Biochemist: The target is a PHP domain-containing protein: MRLLPQFTAHEKTPACAVMWPWHDLHVHTRPHSPDAHWRATLPAMLKRAAKNGVMTVGLANHYFLDTDFKIFQKLPDEVRRKAPDGMTVLVGAELCVLDTAGRINLTESEARQLDFVLAGPHHFRQRWVDPPPVGDVRAFIEHQHQMLLGAARQPLVTGIAHPWVINIQHAPRRWGFSVDQFLQVWHEDYFAELGQVAATHGITLEIGMGMHLMAEHQGQPFWQAYLRGLQAAKAAGATFHFGSDAHHLFVVARLDWLQPTLEKLGFTPEDIRFPPNPRQTL

The starting minibinder is: MSLVEQAKKVIKDYFRKNPKADSDEALDYIEDLDVSEEQIAVLAAIIYYIFKDDDFLEDFLKE

Structure prediction before any mutation:
Amino acid sequence: MRLLPQFTAHEKTPACAVMWPWHDLHVHTRPHSPDAHWRATLPAMLKRAAKNGVMTVGLANHYFLDTDFKIFQKLPDEVRRKAPDGMTVLVGAELCVLDTAGRINLTESEARQLDFVLAGPHHFRQRWVDPPPVGDVRAFIEHQHQMLLGAARQPLVTGIAHPWVINIQHAPRRWGFSVDQFLQVWHEDYFAELGQVAATHGITLEIGMGMHLMAEHQGQPFWQAYLRGLQAAKAAGATFHFGSDAHHLFVVARLDWLQPTLEKLGFTPEDIRFPPNPRQTL
Amino acid sequence: MSLVEQAKKVIKDYFRKNPKADSDEALDYIEDLDVSEEQIAVLAAIIYYIFKDDDFLEDFLKE
């Protein structure tokens, strides 16, 4: 059994620099994730993370309905052979939430073989059961909200992947609304409620290293709404882990992309936790 | 023009000239550009986050 380290502030005076427990717990590798770039091999991604000063990495390759779980069973041996000296590498998985009850395709026996389990309400290779109607932004937002709460209540899930921000990248076109219509209905209380439920169940919410780029693509009003959401979740008692969602070598472990957001929002190391290990919580 | 808008222009120009290219081909193209590693990382992030599903590329090019 491997115990996850706890992040704590070691500084006791207000003049001391903030000591961030840097990590990246959301990394995809080729060939384990089919959408990872062909150069995003396990050793290349780990070496890049180390070069960027990140010595704790979590692999969160996709586990779709058609994925052979053996890829996750083989990863610990690959990590042992290929990881840089002194690096901690956790083997987790990224799940798609299937419905508003928080159903996922992972069994308890499979979860016990992972170091952490991330889930998000993706709609691409894994389709939602009973999706919202096209052209109804309120129904879409409520559906997303209930899927996230369901995932946070799911005993096998230990962290929520990139809530709200990454799931919007295709949603306006796919679901027949504009970002402006989304912003007229969406409120940071959705994120606050997710934060409260996650805190109650002892799981983390992901802060994405590239999320400022995604949010800026949607426009400054969306970026500001997302930041209010993060602060509302924090105020509701959520704890957070860091993740890049990297599928490409140069995106992994971008601490320089994340640090300004943490500082702007007044985050401290007390807000940062690893997703729990399912072997300890089940 | 912001770094994100500059990156989107580079990506749009590529796909207009290469309308049958996929995201892996776009990622290979940007790695060969004479730009900084930070600029390549922004381009790669935007390609992945915005264009990973080719069904939406035509709508992006109209923007």

Structural biologist: All structures and binding effects here come from computed models of the complex, not from measurements.

Biochemist: What happens with the binder replacements L27F and E37I?

Structural biologist: The mutant ranks far worse than the start. Originally, L27 rests against the target's H37 and H248, while E37 forms a salt bridge with target R48 and touches F250. Isoleucine cannot keep that bridge, but the mutant has no reliable placement, so the cause is uncertain.

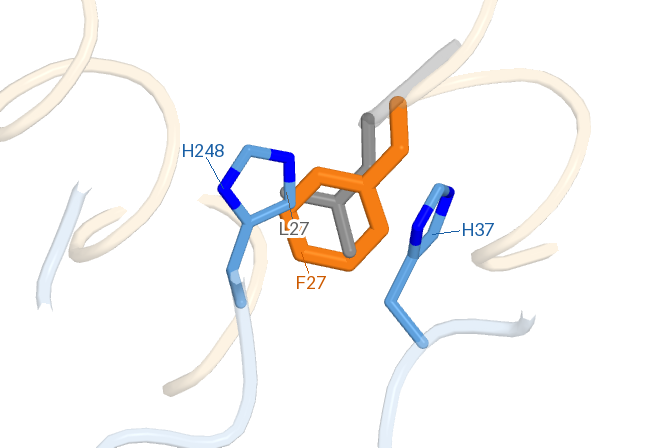
L27F overlaid on the earlier pose, with the old side chain gray, the new one orange, and target H37 and H248 blue. Dashes in these pictures mark polar contacts in a single prediction; the text goes by what most predictions agree on, which may be fewer bonds.

Biochemist: What about I50V with E63K?

Structural biologist: The ranking is about the same, so the starting design stays. V50 reaches target H217, where I50 had no lasting partner, and K63 gives up the glutamate's faint contact with that histidine.

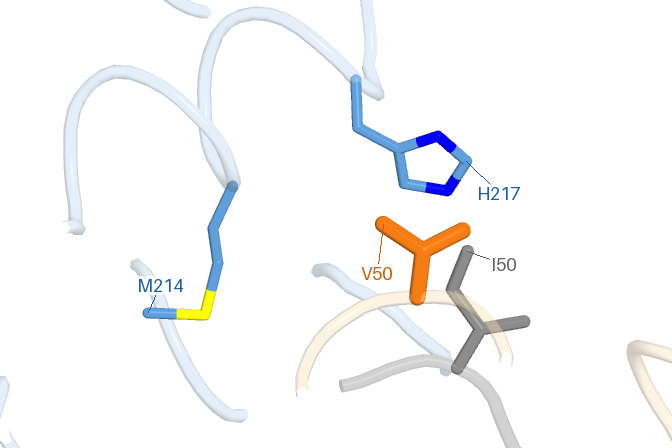
I50V beside target M214 and H217.

Biochemist: And A45V with Y48H?

Structural biologist: This mutant ranks better and becomes the best design so far. In binder helix 3, A45 touches only the target's W257, whereas valine also reaches L213 and V251, plausibly filling a hydrophobic hollow. H48 keeps the tyrosine's hydrogen bond to target H247 but loses the one to D35. Either replacement could be responsible.

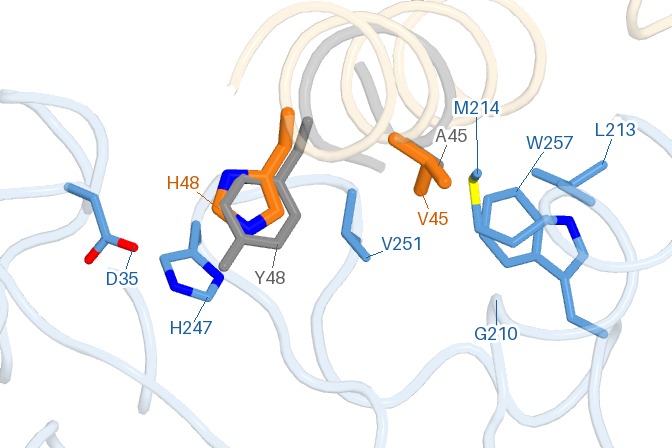
A45V and Y48H among target D35, L213, H247, V251 and W257.

Biochemist: What do L27Y and F56I do on that background?

Structural biologist: By the model, binding becomes more likely, and both carry forward. Y27, in helix 2, lies against target H37 and H248 as leucine did, and its ring may suit those histidines. I56, in helix 4, keeps target H170 but leaves R173. Binder E38 also gains a hydrogen bond to target W257. Neither replacement can be credited alone.

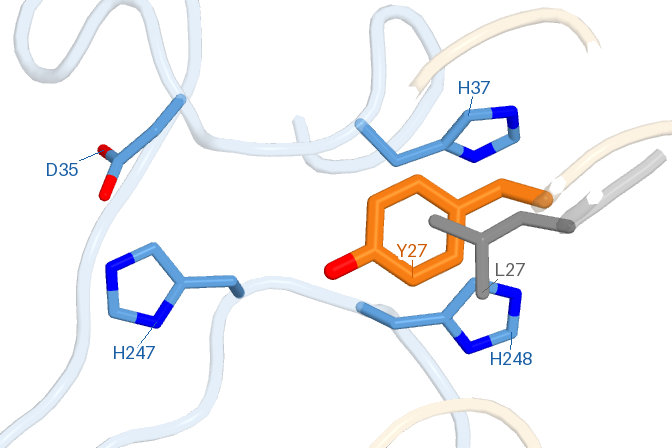
L27Y near target H37 and H248.

Biochemist: How do D24E and Y27F fare?

Structural biologist: They rank far worse than the best design so far. The longer E24 keeps the salt bridge to target R30 but loses aspartate's hydrogen bond to the W38 backbone. F27 meets the same histidines without a hydroxyl. Side-chain length at 24 may matter, as may that hydroxyl.

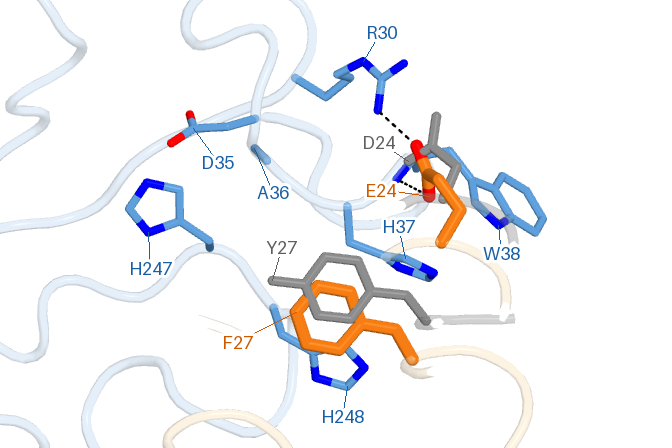
D24E and Y27F with target R30, H37, W38 and H248.

Biochemist: What about D28R and V42I?

Structural biologist: That pair ranks worse. D28 hydrogen-bonds to the target's H37 and W38 and pairs with its R39, while arginine merely leans on W38. The binder shifts, and its D24 loses the bridge to target R30. I42 retains valine's partners, target L213 and W257, so charge reversal seems the likelier cause.

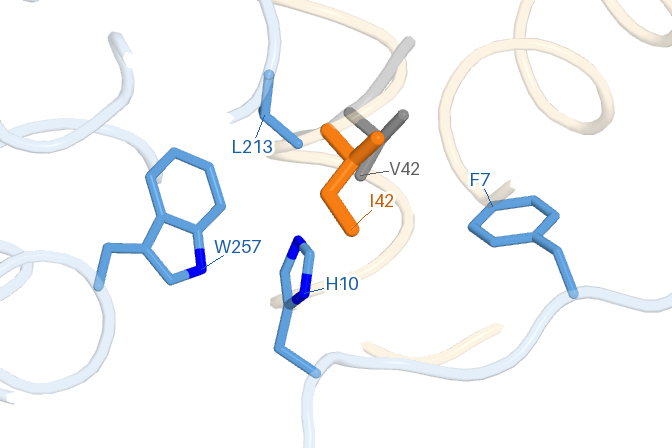
V42I next to target L213 and W257.

Biochemist: And two tyrosines, E37Y and D59Y?

Structural biologist: The model makes this mutant far less likely to bind. Y37 lies against target F250 and R254 but forfeits the R48 salt bridge, and neighboring binder E38 loses its hydrogen bond to target W257. Y59 touches target R174 as well as R173. The added aromatic contact apparently cannot replace those polar links.

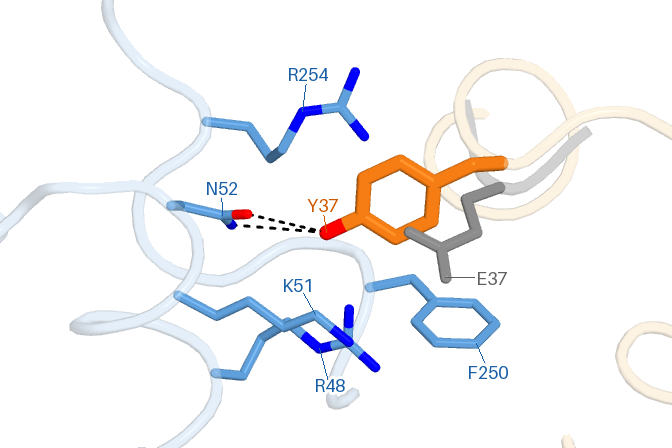
E37Y with target R48, F250 and R254.

Biochemist: What comes of D28G with Y49Q?

Structural biologist: It ranks worse. Glycine drops aspartate's links to target H37, W38 and R39. Binder Y49 nestles among the target's Q169, H170, M214 and H217, hydrogen-bonding to the Q169 backbone, whereas glutamine only bonds to N167. Either loss could contribute.

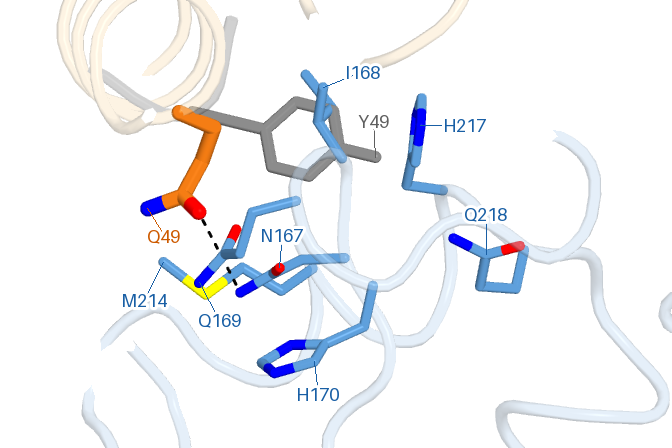
Y49Q amid target N167, Q169, H170, M214 and H217.

Biochemist: How about E31H and A41M?

Structural biologist: Binding is less likely, by the model. H31 reduces the salt bridge with target R39 to a hydrogen bond and trades H248 for F250. A41 sits against target F250, R254 and W257, and methionine adds M209 and V251. However, binder V4 and K8 in helix 1 lose interactions, suggesting that the bulk disturbs the fit.

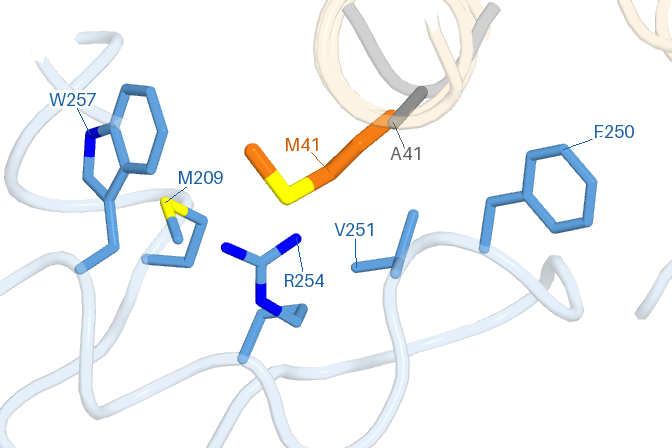
A41M among target M209, F250, V251, R254 and W257.

Biochemist: And A41F together with H48K?

Structural biologist: This one ranks far worse. K48 keeps histidine's contact with target H247 and adds a salt bridge to D245. F41 gains target M209, L213 and V251 but loses F250, while binder V4 parts from target L213. The ring may be too large, though the cost of partly burying a lysine could also count.

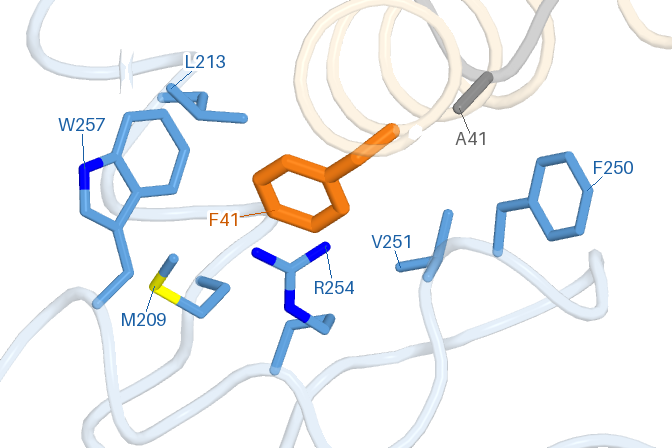
A41F with target M209, L213, F250 and W257.

Biochemist: Where do E38S and Y49I land?

Structural biologist: About level with the best design so far, which stays. S38 gives up target W257 but hydrogen-bonds to R254 and removes a negative charge near D256. I49 keeps target M214 and H217 while losing Q169 and H170. Gains and losses may cancel.

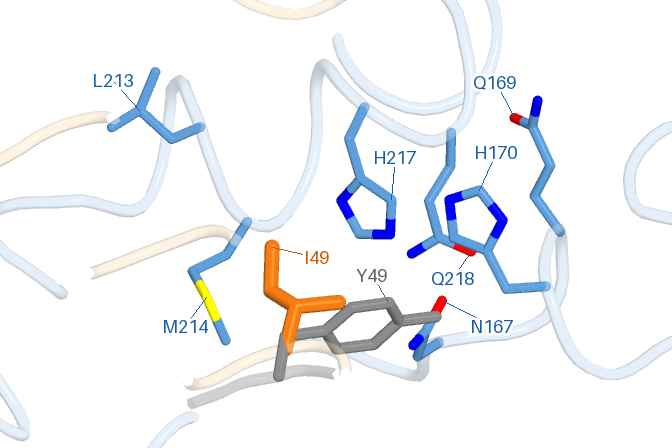
Y49I near target Q169, H170, M214 and H217.

Biochemist: What about A41L with D55E?

Structural biologist: The mutant is far less likely to bind, according to the model. Leucine reaches target M209 and keeps R254 but loses alanine's contacts with F250 and W257. E55 preserves the salt bridge to target R174, so suspicion falls on bulk at 41.

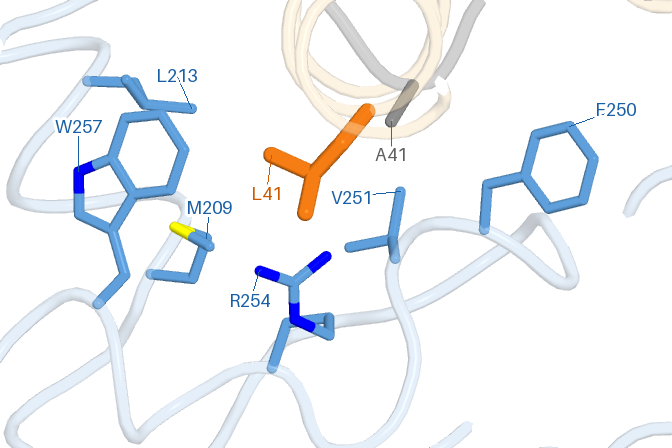
A41L beside target M209, F250, R254 and W257.

Biochemist: And D24E paired with A41G?

Structural biologist: The ranking is far worse. E24 still touches target W38 but loses both the bond to its backbone and the R30 bridge. G41 only grazes target F250, V251 and W257, and glycine can destabilize a helix. Both replacements are plausible causes.

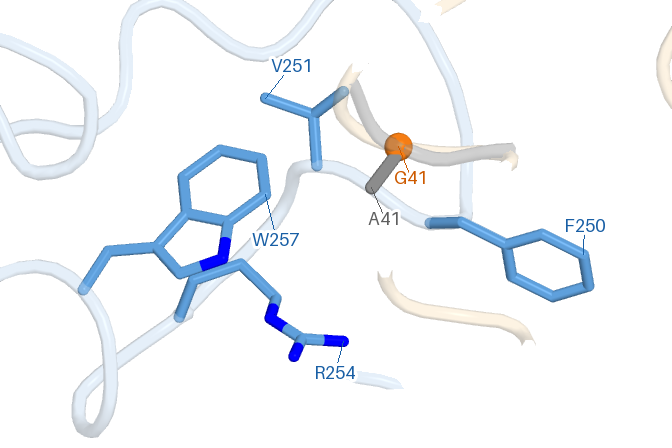
A41G facing target F250, V251, R254 and W257.

Biochemist: What do Y49L and E63D do?

Structural biologist: They leave the ranking essentially unchanged and are not kept. Of tyrosine's target partners, leucine retains only M214, and the shorter D63 loses the salt bridge to target R173. Binder K52 gains one with target D245, which may compensate. Hydrophobic contact at 49 may also be enough.

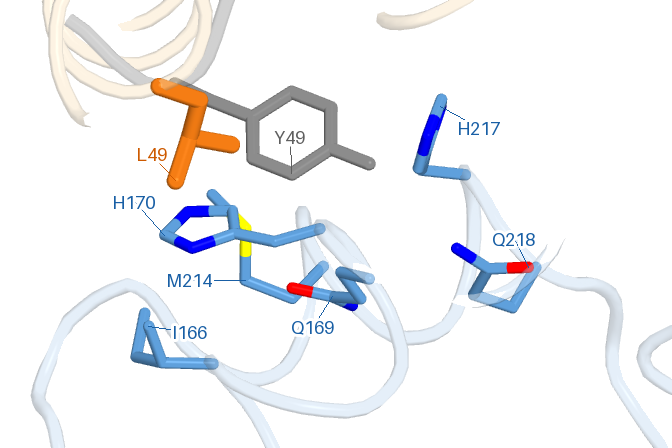
Y49L with target Q169, H170, M214 and H217.

Biochemist: Which design is best overall?

Structural biologist: The one carrying L27Y, A45V, Y48H and F56I. It ranks far better than the start, and its interface is confidently predicted: MSLVEQAKKVIKDYFRKNPKADSDEAYDYIEDLDVSEEQIAVLAVIIHYIFKDDDILEDFLKE

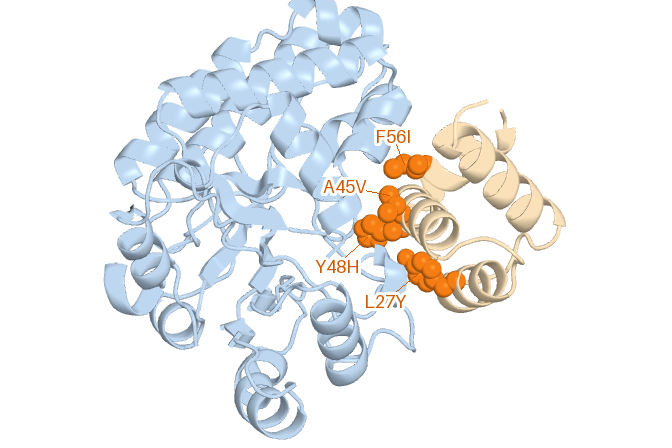
The final complex, with the target pale blue, the binder pale orange, and side chains differing from the start as orange spheres.

Biochemist: So what does this target want from a binder?

Structural biologist: The replacements come in pairs, so single-position lessons are inferences. On binder helix 2, the predictions favor acidic D24, D28 and E31 facing the target's R30, W38 and R39, with Y27 against its H37 and H248.

On helix 3, they favor E37 paired with target R48, and closely fitted nonpolar side chains around target W257: alanine at 41 and valine at 45. Histidine at 48 suits target H247, while position 49 appears to accept tyrosine, isoleucine or leucine against target M214. Around helix 4, I56 meets target H170, and acidic residues face its R173 and R174.

The predictions argue against lengthening binder D24, placing phenylalanine at 27, removing the acids at 28, 31 or 37, and putting either glycine or a bulky residue at 41, even when that bulk adds contacts.